Nanobody mutants against a Cys-tRNA(Pro)/Cys-tRNA(Cys) deacylase

An arginine on a helix was the most distinctive residue of this site, offering a binder both a positive charge and a long side chain to lie against. The site, made of helices, strands and loops, belonged to the Cys-tRNA(Pro)/Cys-tRNA(Cys) deacylase from Bacillales, and the binder was a nanobody of 120 residues. All structures and outcomes came from computation, and none was measured in an experiment.

Target sequence: MMKTNAMRLLEQHQVEYQILTFTYDETDLEAAQAAKEVGLPPSRVFKTLVLNGDKTGIVLASLPADCDLNLKALARASGNKKVELLPVKEIPKVTGYVREGVSPVGMKKNYPFYIDHRVTKEEKVAVSGGKRGVLMMLGSRDLIKITNAVLADLCHTDRTRS

Starting nanobody: DVQLVESGGGLVQAGGSLRLSCAASGFTFSDSQMYWGRQAPGKGREWVSFINQDGDLTAYASSVKGRFTISRDNAKNTLYLQMNNLKPEDTALYYCAKVDPGPGRPRISWGQGTQVTVSS

This is the structural model for those sequences.
Amino acid sequence: MMKTNAMRLLEQHQVEYQILTFTYDETDLEAAQAAKEVGLPPSRVFKTLVLNGDKTGIVLASLPADCDLNLKALARASGNKKVELLPVKEIPKVTGYVREGVSPVGMKKNYPFYIDHRVTKEEKVAVSGGKRGVLMMLGSRDLIKITNAVLADLCHTDRTRS
Amino acid sequence: DVQLVESGGGLVQAGGSLRLSCAASGFTFSDSQMYWGRQAPGKGREWVSFINQDGDLTAYASSVKGRFTISRDNAKNTLYLQMNNLKPEDTALYYCAKVDPGPGRPRISWGQGTQVTVSS
Repeated sequence: MMKTNAMRLLEQHQVEYQILTFTYDETDLEAAQAAKEVGLPPSRVFKTLVLNGDKTGIVLASLPADCDLNLKALARASGNKKVELLPVKEIPKVTGYVREGVSPVGMKKNYPFYIDHRVTKEEKVAVSGGKRGVLMMLGSRDLIKITNAVLADLCHTDRTRS
Repeated sequence: DVQLVESGGGLVQAGGSLRLSCAASGFTFSDSQMYWGRQAPGKGREWVSFINQDGDLTAYASSVKGRFTISRDNAKNTLYLQMNNLKPEDTALYYCAKVDPGPGRPRISWGQGTQVTVSS
């Protein structure tokens, strides 16, 4: 398998990781489906979203596959009044990854990166390996350290708070 | 300039308790999310706990959840960590931190730390 920028960066820093591969349907590329295909609970698979903040520019957010991003919470945590998802066609230019393969590891630039605190509930979590059909399972502490991640509360809670 | 000064560390037997304080100055404390981290000898820094600006959201590393409680007093510009049921593996230099958001890598300001030593 050809190594991605994400894999190369982990190896450069001597971070252990396991590759998980799965067959994907072009019509269902969501992280929750990827979790199902590799046999992991969606709470252990973290999806990475790329957003634009009105004051700080590009902001990355990672959160469990089974939750939705709370845009207001991310804006507050990242020092913005408003954040909005980056248009899909701009993702490769900004990140160096294709849309369904955005890894929080190995980005073109050191963008501010916020990760939902639920990452600390797990010893190991899976993130995109930097290409479609590939996840990387690695230690949650290693992920936070190598990405310089800032912990935040990024998920919508139950319906009584939304 | 940002200053973070930790206190309350010491030597304690396993099963004991300590309360750490972090006195903050040089910034608007109530506008900042605050963190506790720790570093055991020969190890890298690890995240311990997080509290948002208003104190109504807290989070903990799995290794300390249920034993440690983060809190803040915005009127006193002070961050706290109540540590109960301490274990030898909790032995570390404990420090508080603030994160300043920005367009690049967020800037992290750390305190000097306070030593916690848990004997068996």

Numbering ran sequentially along each chain, without an antibody scheme. In the starting model, binder Gln53 and Asp54 of CDR2 met the arginine, target Arg76. Binder Tyr35, Trp47, Phe50 and Val99 lay along the target strand from Val150 to Ala152, framework Glu46 formed a salt bridge with target Arg141, and the proline-rich CDR3 reached the target's loops. Each mutant was made from, and compared with, the best design so far, called the working design.

The proline 101 to glycine mutant lost predicted affinity. Pro101 in CDR3 had rested against target Ser78 and Gly79, where a helix gave way to a loop, and with glycine the binder could not be placed reliably. Removing the ring probably cost both packing surface and loop stiffness. The change was dropped.

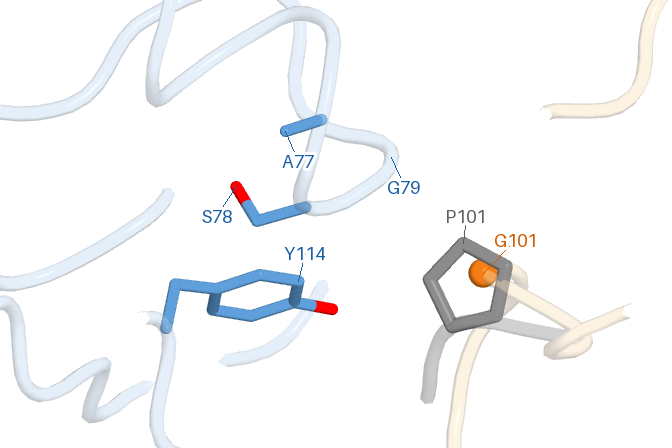
Proline 101 to glycine, overlaid on the earlier pose, with the old side chain in gray, the new residue in orange and target Ala77, Ser78, Gly79 and Tyr114 in blue. Throughout, dashed lines are the polar contacts of just the one model drawn; a bond that most other predictions lack is treated as absent in the text.

When the binder carried aspartate 54 to glutamate and proline 103 to glutamate, its predicted affinity fell. Asp54 had formed a salt bridge with target Arg76, and Pro103 in CDR3 had leaned on target Thr56. The mutant gave no dependable complex and was set aside. A longer acid may have fitted the bridge poorly, or the loop may have missed its proline, but the effects could not be separated.

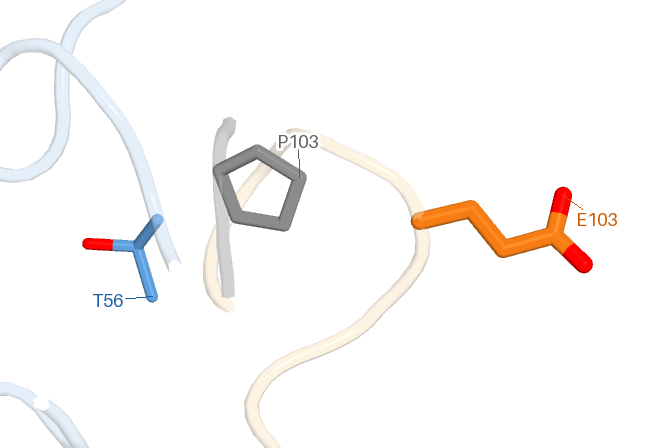
Proline 103 to glutamate, overlaid on the earlier pose beside target Thr56.

Put simply, glutamine 53 to aspartate with proline 101 to arginine was predicted to make the binder stick less tightly. The old residues had touched target Arg76 and the Ser78 and Gly79 pair, respectively, and the mutant's position was uncertain. An acid near an arginine might seem attractive, but any benefit was hidden in a mutant that also traded a compact ring for a long, charged chain. Neither change was kept.

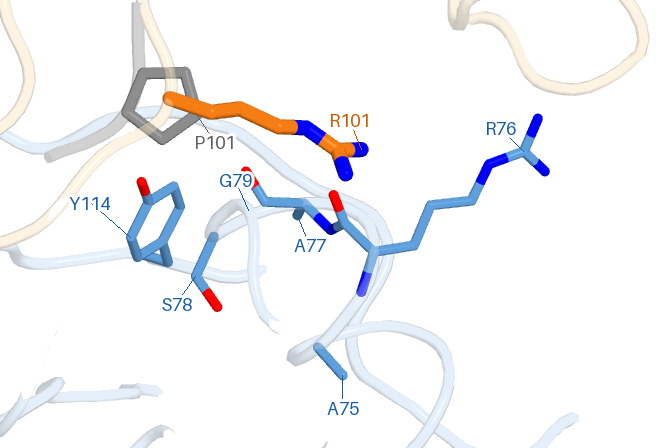
Proline 101 to arginine, overlaid on the earlier pose near target Ala75 through Gly79 and Tyr114.

For modelled binding, tyrosine 35 to leucine with proline 101 to threonine was harmful. Tyr35 in CDR1 had made a hydrogen bond to the backbone of target Leu151, which a leucine side chain cannot do, and threonine replaced the ring that had met target Ser78 and Gly79. No trustworthy arrangement emerged, either change could have been responsible, and both were discarded.

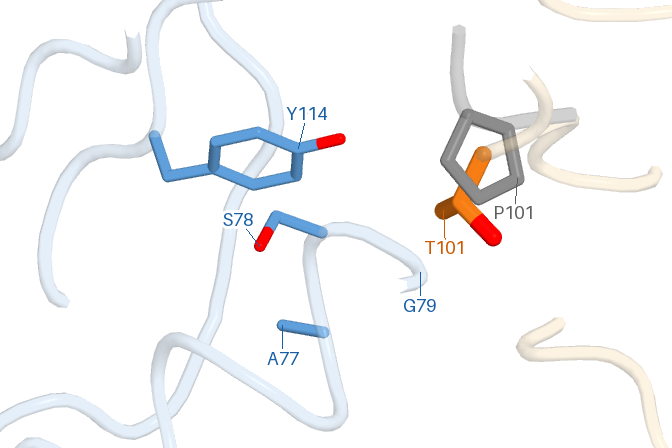
Proline 101 to threonine, overlaid on the earlier pose near target Ser78, Gly79 and Tyr114.

The alanine 59 to leucine mutant lost computed affinity and was not retained. Ala59 in CDR2 had set its methyl group against target His117, whereas the leucine version found no convincing fit. The space beside that helix was probably too tight for a larger side chain.

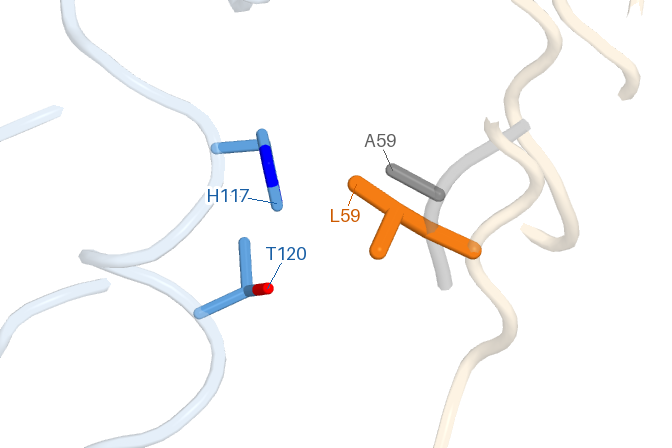
Alanine 59 to leucine, with target His117 and Thr120.

With valine 99 to isoleucine and glycine 104 to tyrosine, both in CDR3, the binder's expected affinity fell. Val99 had sat against target Val150, while Gly104 had only grazed target Asn110 and Pro112. The new contacts could not be established. Added bulk may have crowded the interface, or the loop may have needed glycine's backbone freedom. The working design stayed as it was.

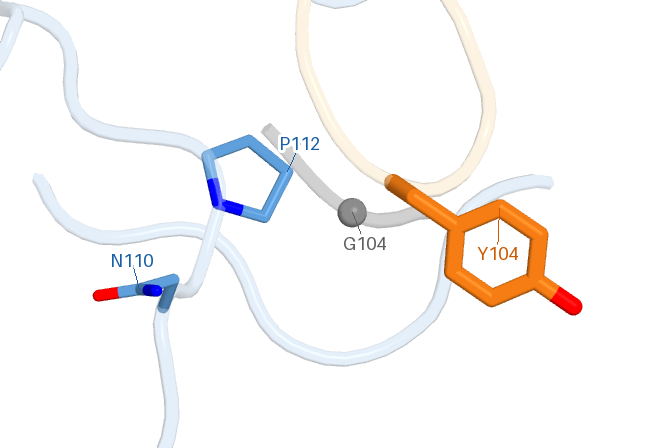
Glycine 104 to tyrosine, with target Asn110 and Pro112.

Changing tyrosine 35 to tryptophan was predicted to make the binder hold less tightly. The tyrosine had bonded to the backbone of target Leu151, and the tryptophan mutant had no well-defined binding position. Tryptophan is larger and lacks the hydroxyl, so aromatic character alone appeared insufficient here. Tyrosine stayed.

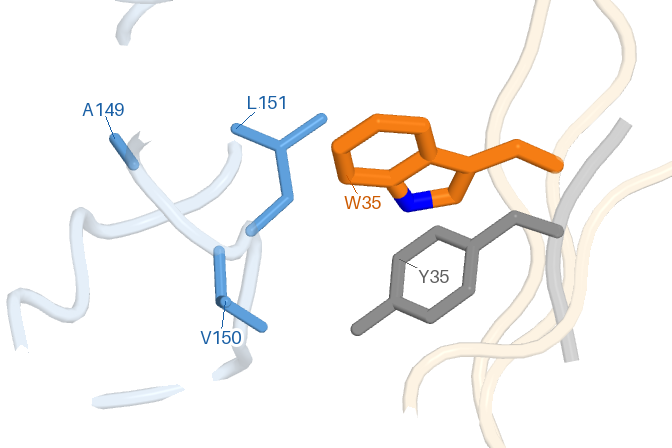
Tyrosine 35 to tryptophan, with target Ala149, Val150 and Leu151.

For predicted binding, glycine 104 to tyrosine with arginine 105 to glutamate was detrimental. Arg105 in CDR3 had hydrogen-bonded to target Asn110 and lain against target Asn148, next to the glancing contacts of binder Gly104. The mutant could not be seated with confidence and was dropped. Glutamate shortened the side chain and reversed its charge, but the accompanying tyrosine could equally have caused the loss.

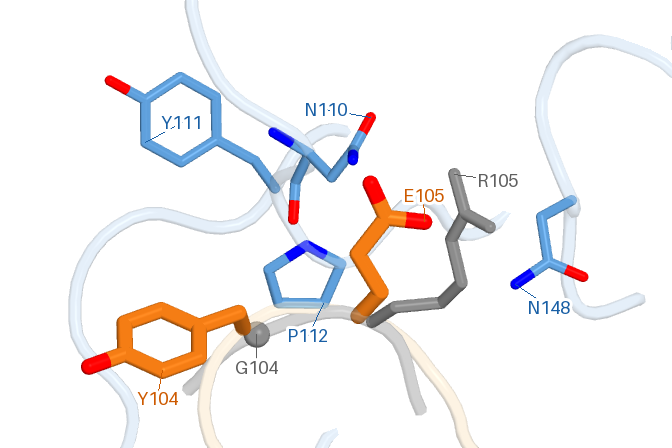
Arginine 105 to glutamate and glycine 104 to tyrosine, overlaid on the earlier pose near target Asn110, Tyr111, Pro112 and Asn148.

The glutamine 53 to tyrosine mutant gained a great deal of predicted affinity. Like the glutamine, Tyr53 lay against target Arg76, and elsewhere the backbone of binder Arg105 gained a hydrogen bond to the backbone of target Asn110. An aromatic ring offers arginine a broad face and a possible cation-pi attraction, which plausibly improved an existing contact. This mutant became the working design.

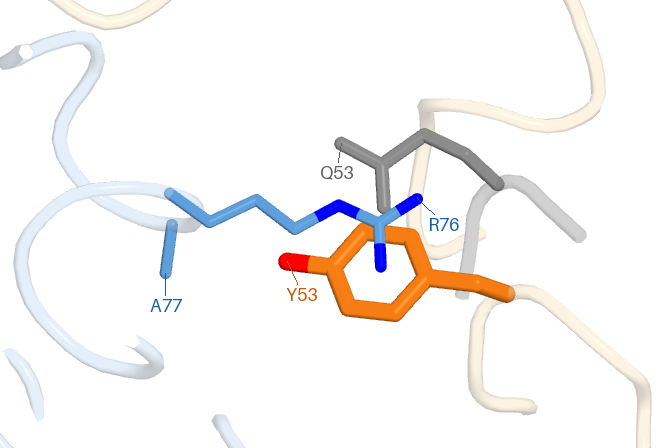
Glutamine 53 to tyrosine, with target Arg76 and Ala77.

When the binder also carried serine 32 to tyrosine and glutamine 33 to methionine, both in CDR1, its predicted affinity rose. Position 32 had no lasting contact with the target before or after. Gln33 had touched target Ala152, and Met33 reached target Ala77 as well, while binder Arg105 lost its hydrogen bonds to target Asn110. A flexible, nonpolar chain seemed well suited to the alanines, although methionine was never tested alone. Both changes were carried forward.

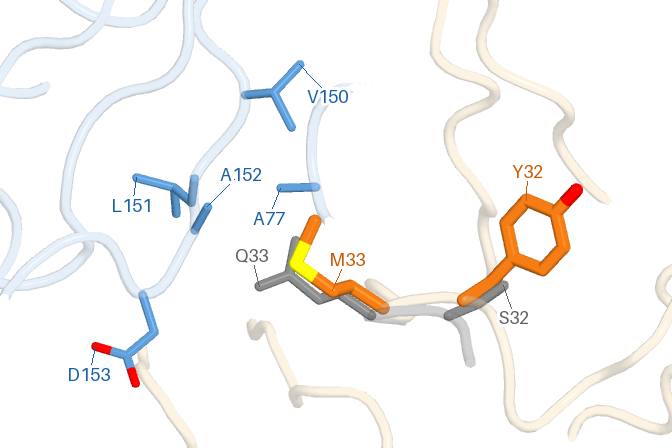
Glutamine 33 to methionine and serine 32 to tyrosine, with target Ala77 and Val150 through Asp153.

In short, threonine 58 to lysine was predicted to leave the binder sticking about as before. Neither residue at this CDR2 position engaged the target consistently, which probably explained the indifference. Binder Arg105 regained a hydrogen bond to target Asn110 without evident benefit, and the working design kept its threonine.

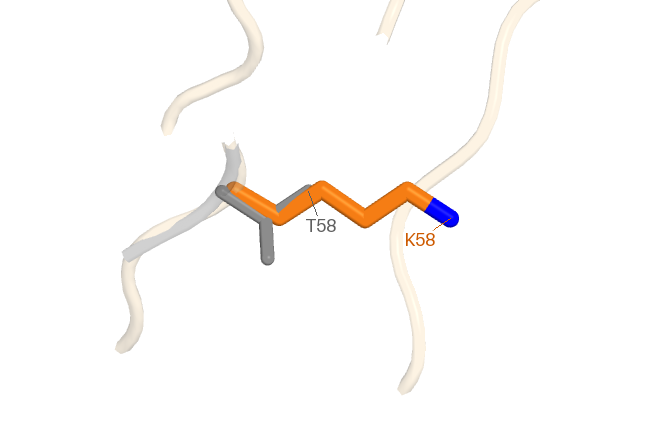
Threonine 58 to lysine, with no target residue near enough to be drawn.

For computed binding, leucine 57 to asparagine with proline 103 to tyrosine was harmful. Leu57 in CDR2 had rested on target His117 and Asp153. Asn57 still met the histidine and hydrogen-bonded to the aspartate, while Tyr103 only brushed target Lys55 and Thr56, giving up the proline's packing on Thr56. Binder Asn52 also gained a hydrogen bond to target Asp153, and binder Lys65 one to the backbone of target Thr120, but binder Asp56 came close to the likewise negative Asp153. Repulsion and lost packing may have outweighed the new bonds, which must compete with water. The pair was rejected.

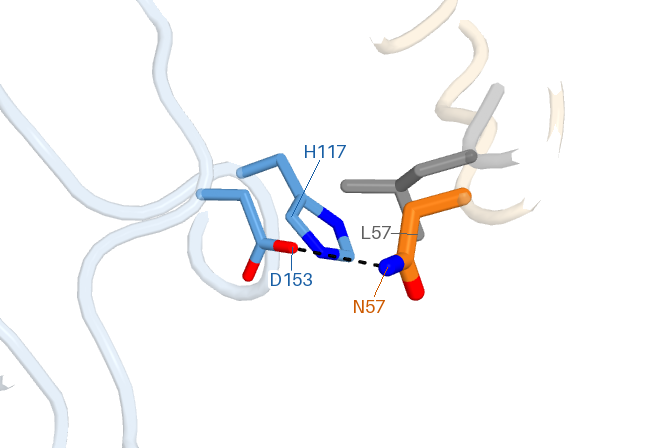
Leucine 57 to asparagine, with target His117 and Asp153.

The tyrosine 53 to asparagine mutant suffered a large loss of predicted affinity. Without the ring that had covered target Arg76, no reliable complex was found. A short amide probably offered the arginine too little surface, and Tyr53 remained.

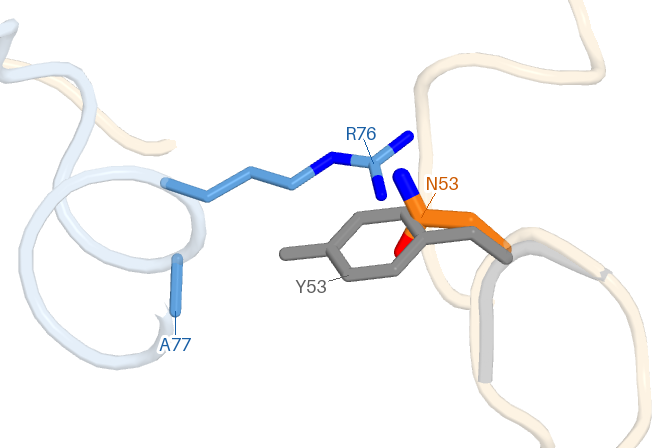
Tyrosine 53 to asparagine, overlaid on the earlier pose near target Arg76 and Ala77.

With leucine 57 to isoleucine, the binder's modelled affinity rose. Ile57 touched target His117 and Asp153 just as leucine had, so the contacts did not explain the gain. Isoleucine branches nearer the backbone and may have fitted more snugly or steadied CDR2. The change entered the working design.

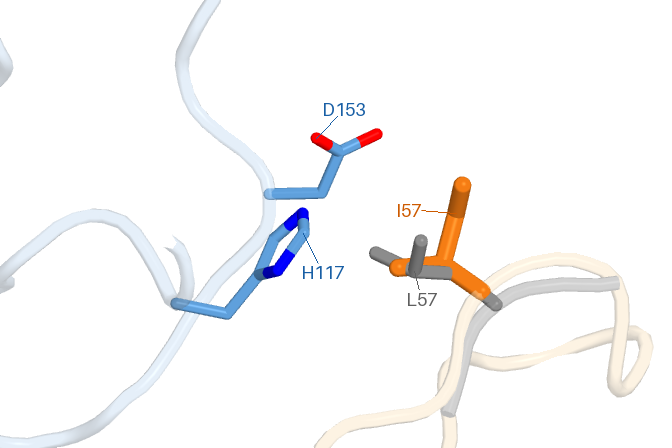
Leucine 57 to isoleucine, with target His117 and Asp153.

Put simply, changing tyrosine 53 to glutamine, the starting residue, was predicted to make the binder stick far less tightly. Glutamine still lay against target Arg76, which suggested that merely reaching the arginine mattered less than meeting it with a ring. The reversion was not kept.

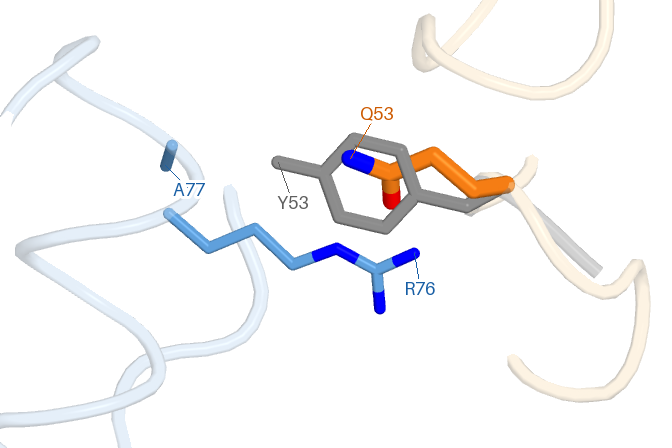
Tyrosine 53 to glutamine, with target Arg76 and Ala77.

For predicted binding, tyrosine 35 to valine was very harmful. Valine had neither the reach nor the hydroxyl to reproduce the bond to the backbone of target Leu151, and the binder's placement became uncertain. Together with the leucine and tryptophan mutants, this pointed to a specific need for Tyr35, which was retained.

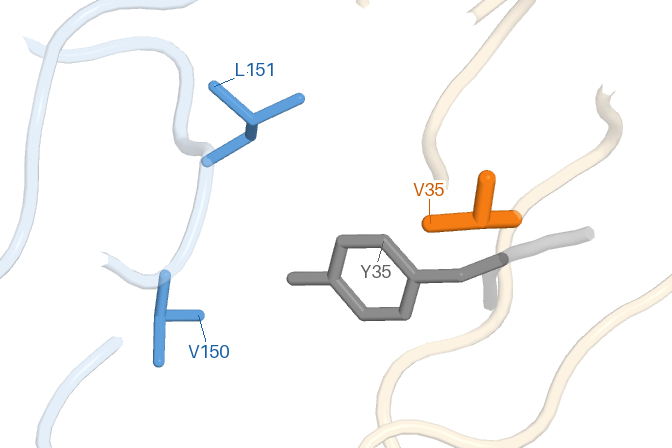
Tyrosine 35 to valine, with target Val150 and Leu151.

When the binder carried alanine 59 to leucine and glycine 102 to leucine, its expected affinity fell sharply. Ala59 had abutted target His117, and Gly102 in CDR3 had skimmed target Thr56, Ser78 and Pro112. The mutant yielded no credible binding geometry and was discarded. Crowding was plausible at both places, but Leu59 alone had already hurt an earlier design, so the part played by Leu102 stayed unknown.

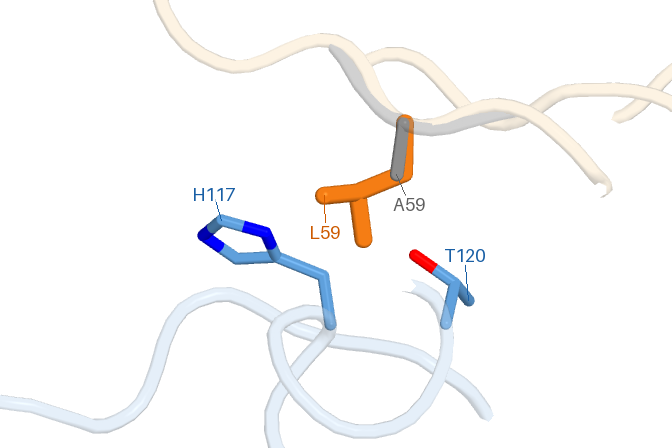
Alanine 59 to leucine, overlaid on the earlier pose near target His117 and Thr120.

The tyrosine 53 to threonine mutant lost a great deal of computed affinity and was dropped. Tyrosine had lain along target Arg76, whereas the threonine version could not be positioned dependably. A small, branched side chain was presumably no substitute for a flat aromatic face.

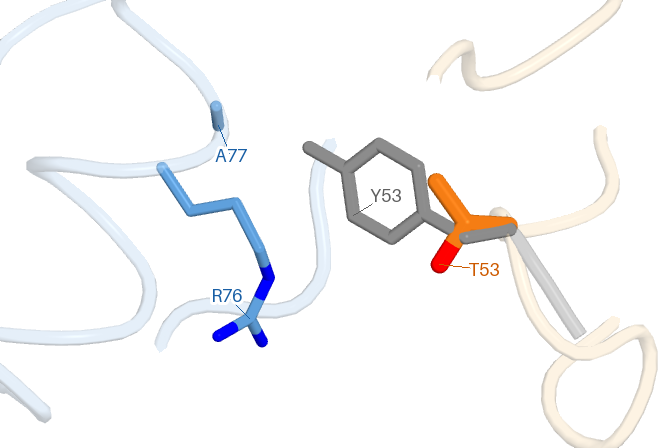
Tyrosine 53 to threonine, with target Arg76 and Ala77.

The best design overall combined serine 32 to tyrosine, glutamine 33 to methionine, glutamine 53 to tyrosine and leucine 57 to isoleucine. It was predicted to bind far better than the start, and its interface was modelled with confidence. In that model, binder Arg105 again made side-chain and backbone hydrogen bonds to target Asn110.

Final nanobody: DVQLVESGGGLVQAGGSLRLSCAASGFTFSDYMMYWGRQAPGKGREWVSFINYDGDITAYASSVKGRFTISRDNAKNTLYLQMNNLKPEDTALYYCAKVDPGPGRPRISWGQGTQVTVSS

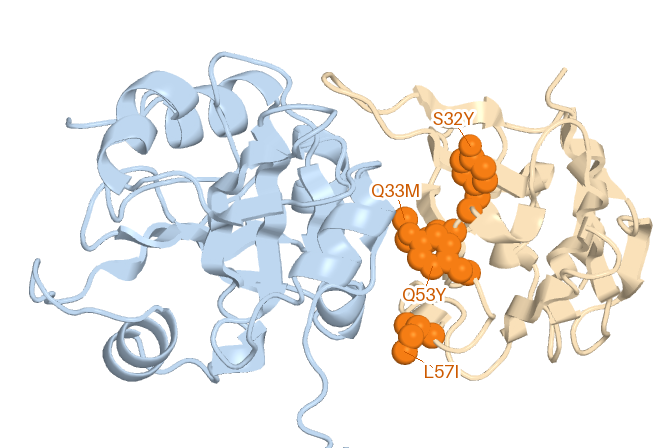
The whole final complex, with the target in pale blue, the binder in pale orange and the side chains that differ from the start as orange spheres.

Against this target, the predictions most clearly favored a binder with tyrosine at position 53, lying against target Arg76, and tyrosine at position 35, bonding to the backbone of target Leu151. Beside target His117 they preferred a small alanine at 59 and a nonpolar isoleucine at 57. They also favored methionine at 33, against target Ala77 and Ala152, though it was tested only together with Tyr32. In CDR3 they supported keeping Pro101 and, on the weaker evidence of paired changes, Val99, Pro103, Arg105 and the intervening glycines. Binder Glu46, Trp47, Phe50 and Pro106 supplied a salt bridge and packing but were never varied. The predictions argued against nonaromatic polar residues at 53, replacing Tyr35, adding bulk at 59, and giving up the CDR3 prolines, even in a mutant that gained hydrogen bonds elsewhere.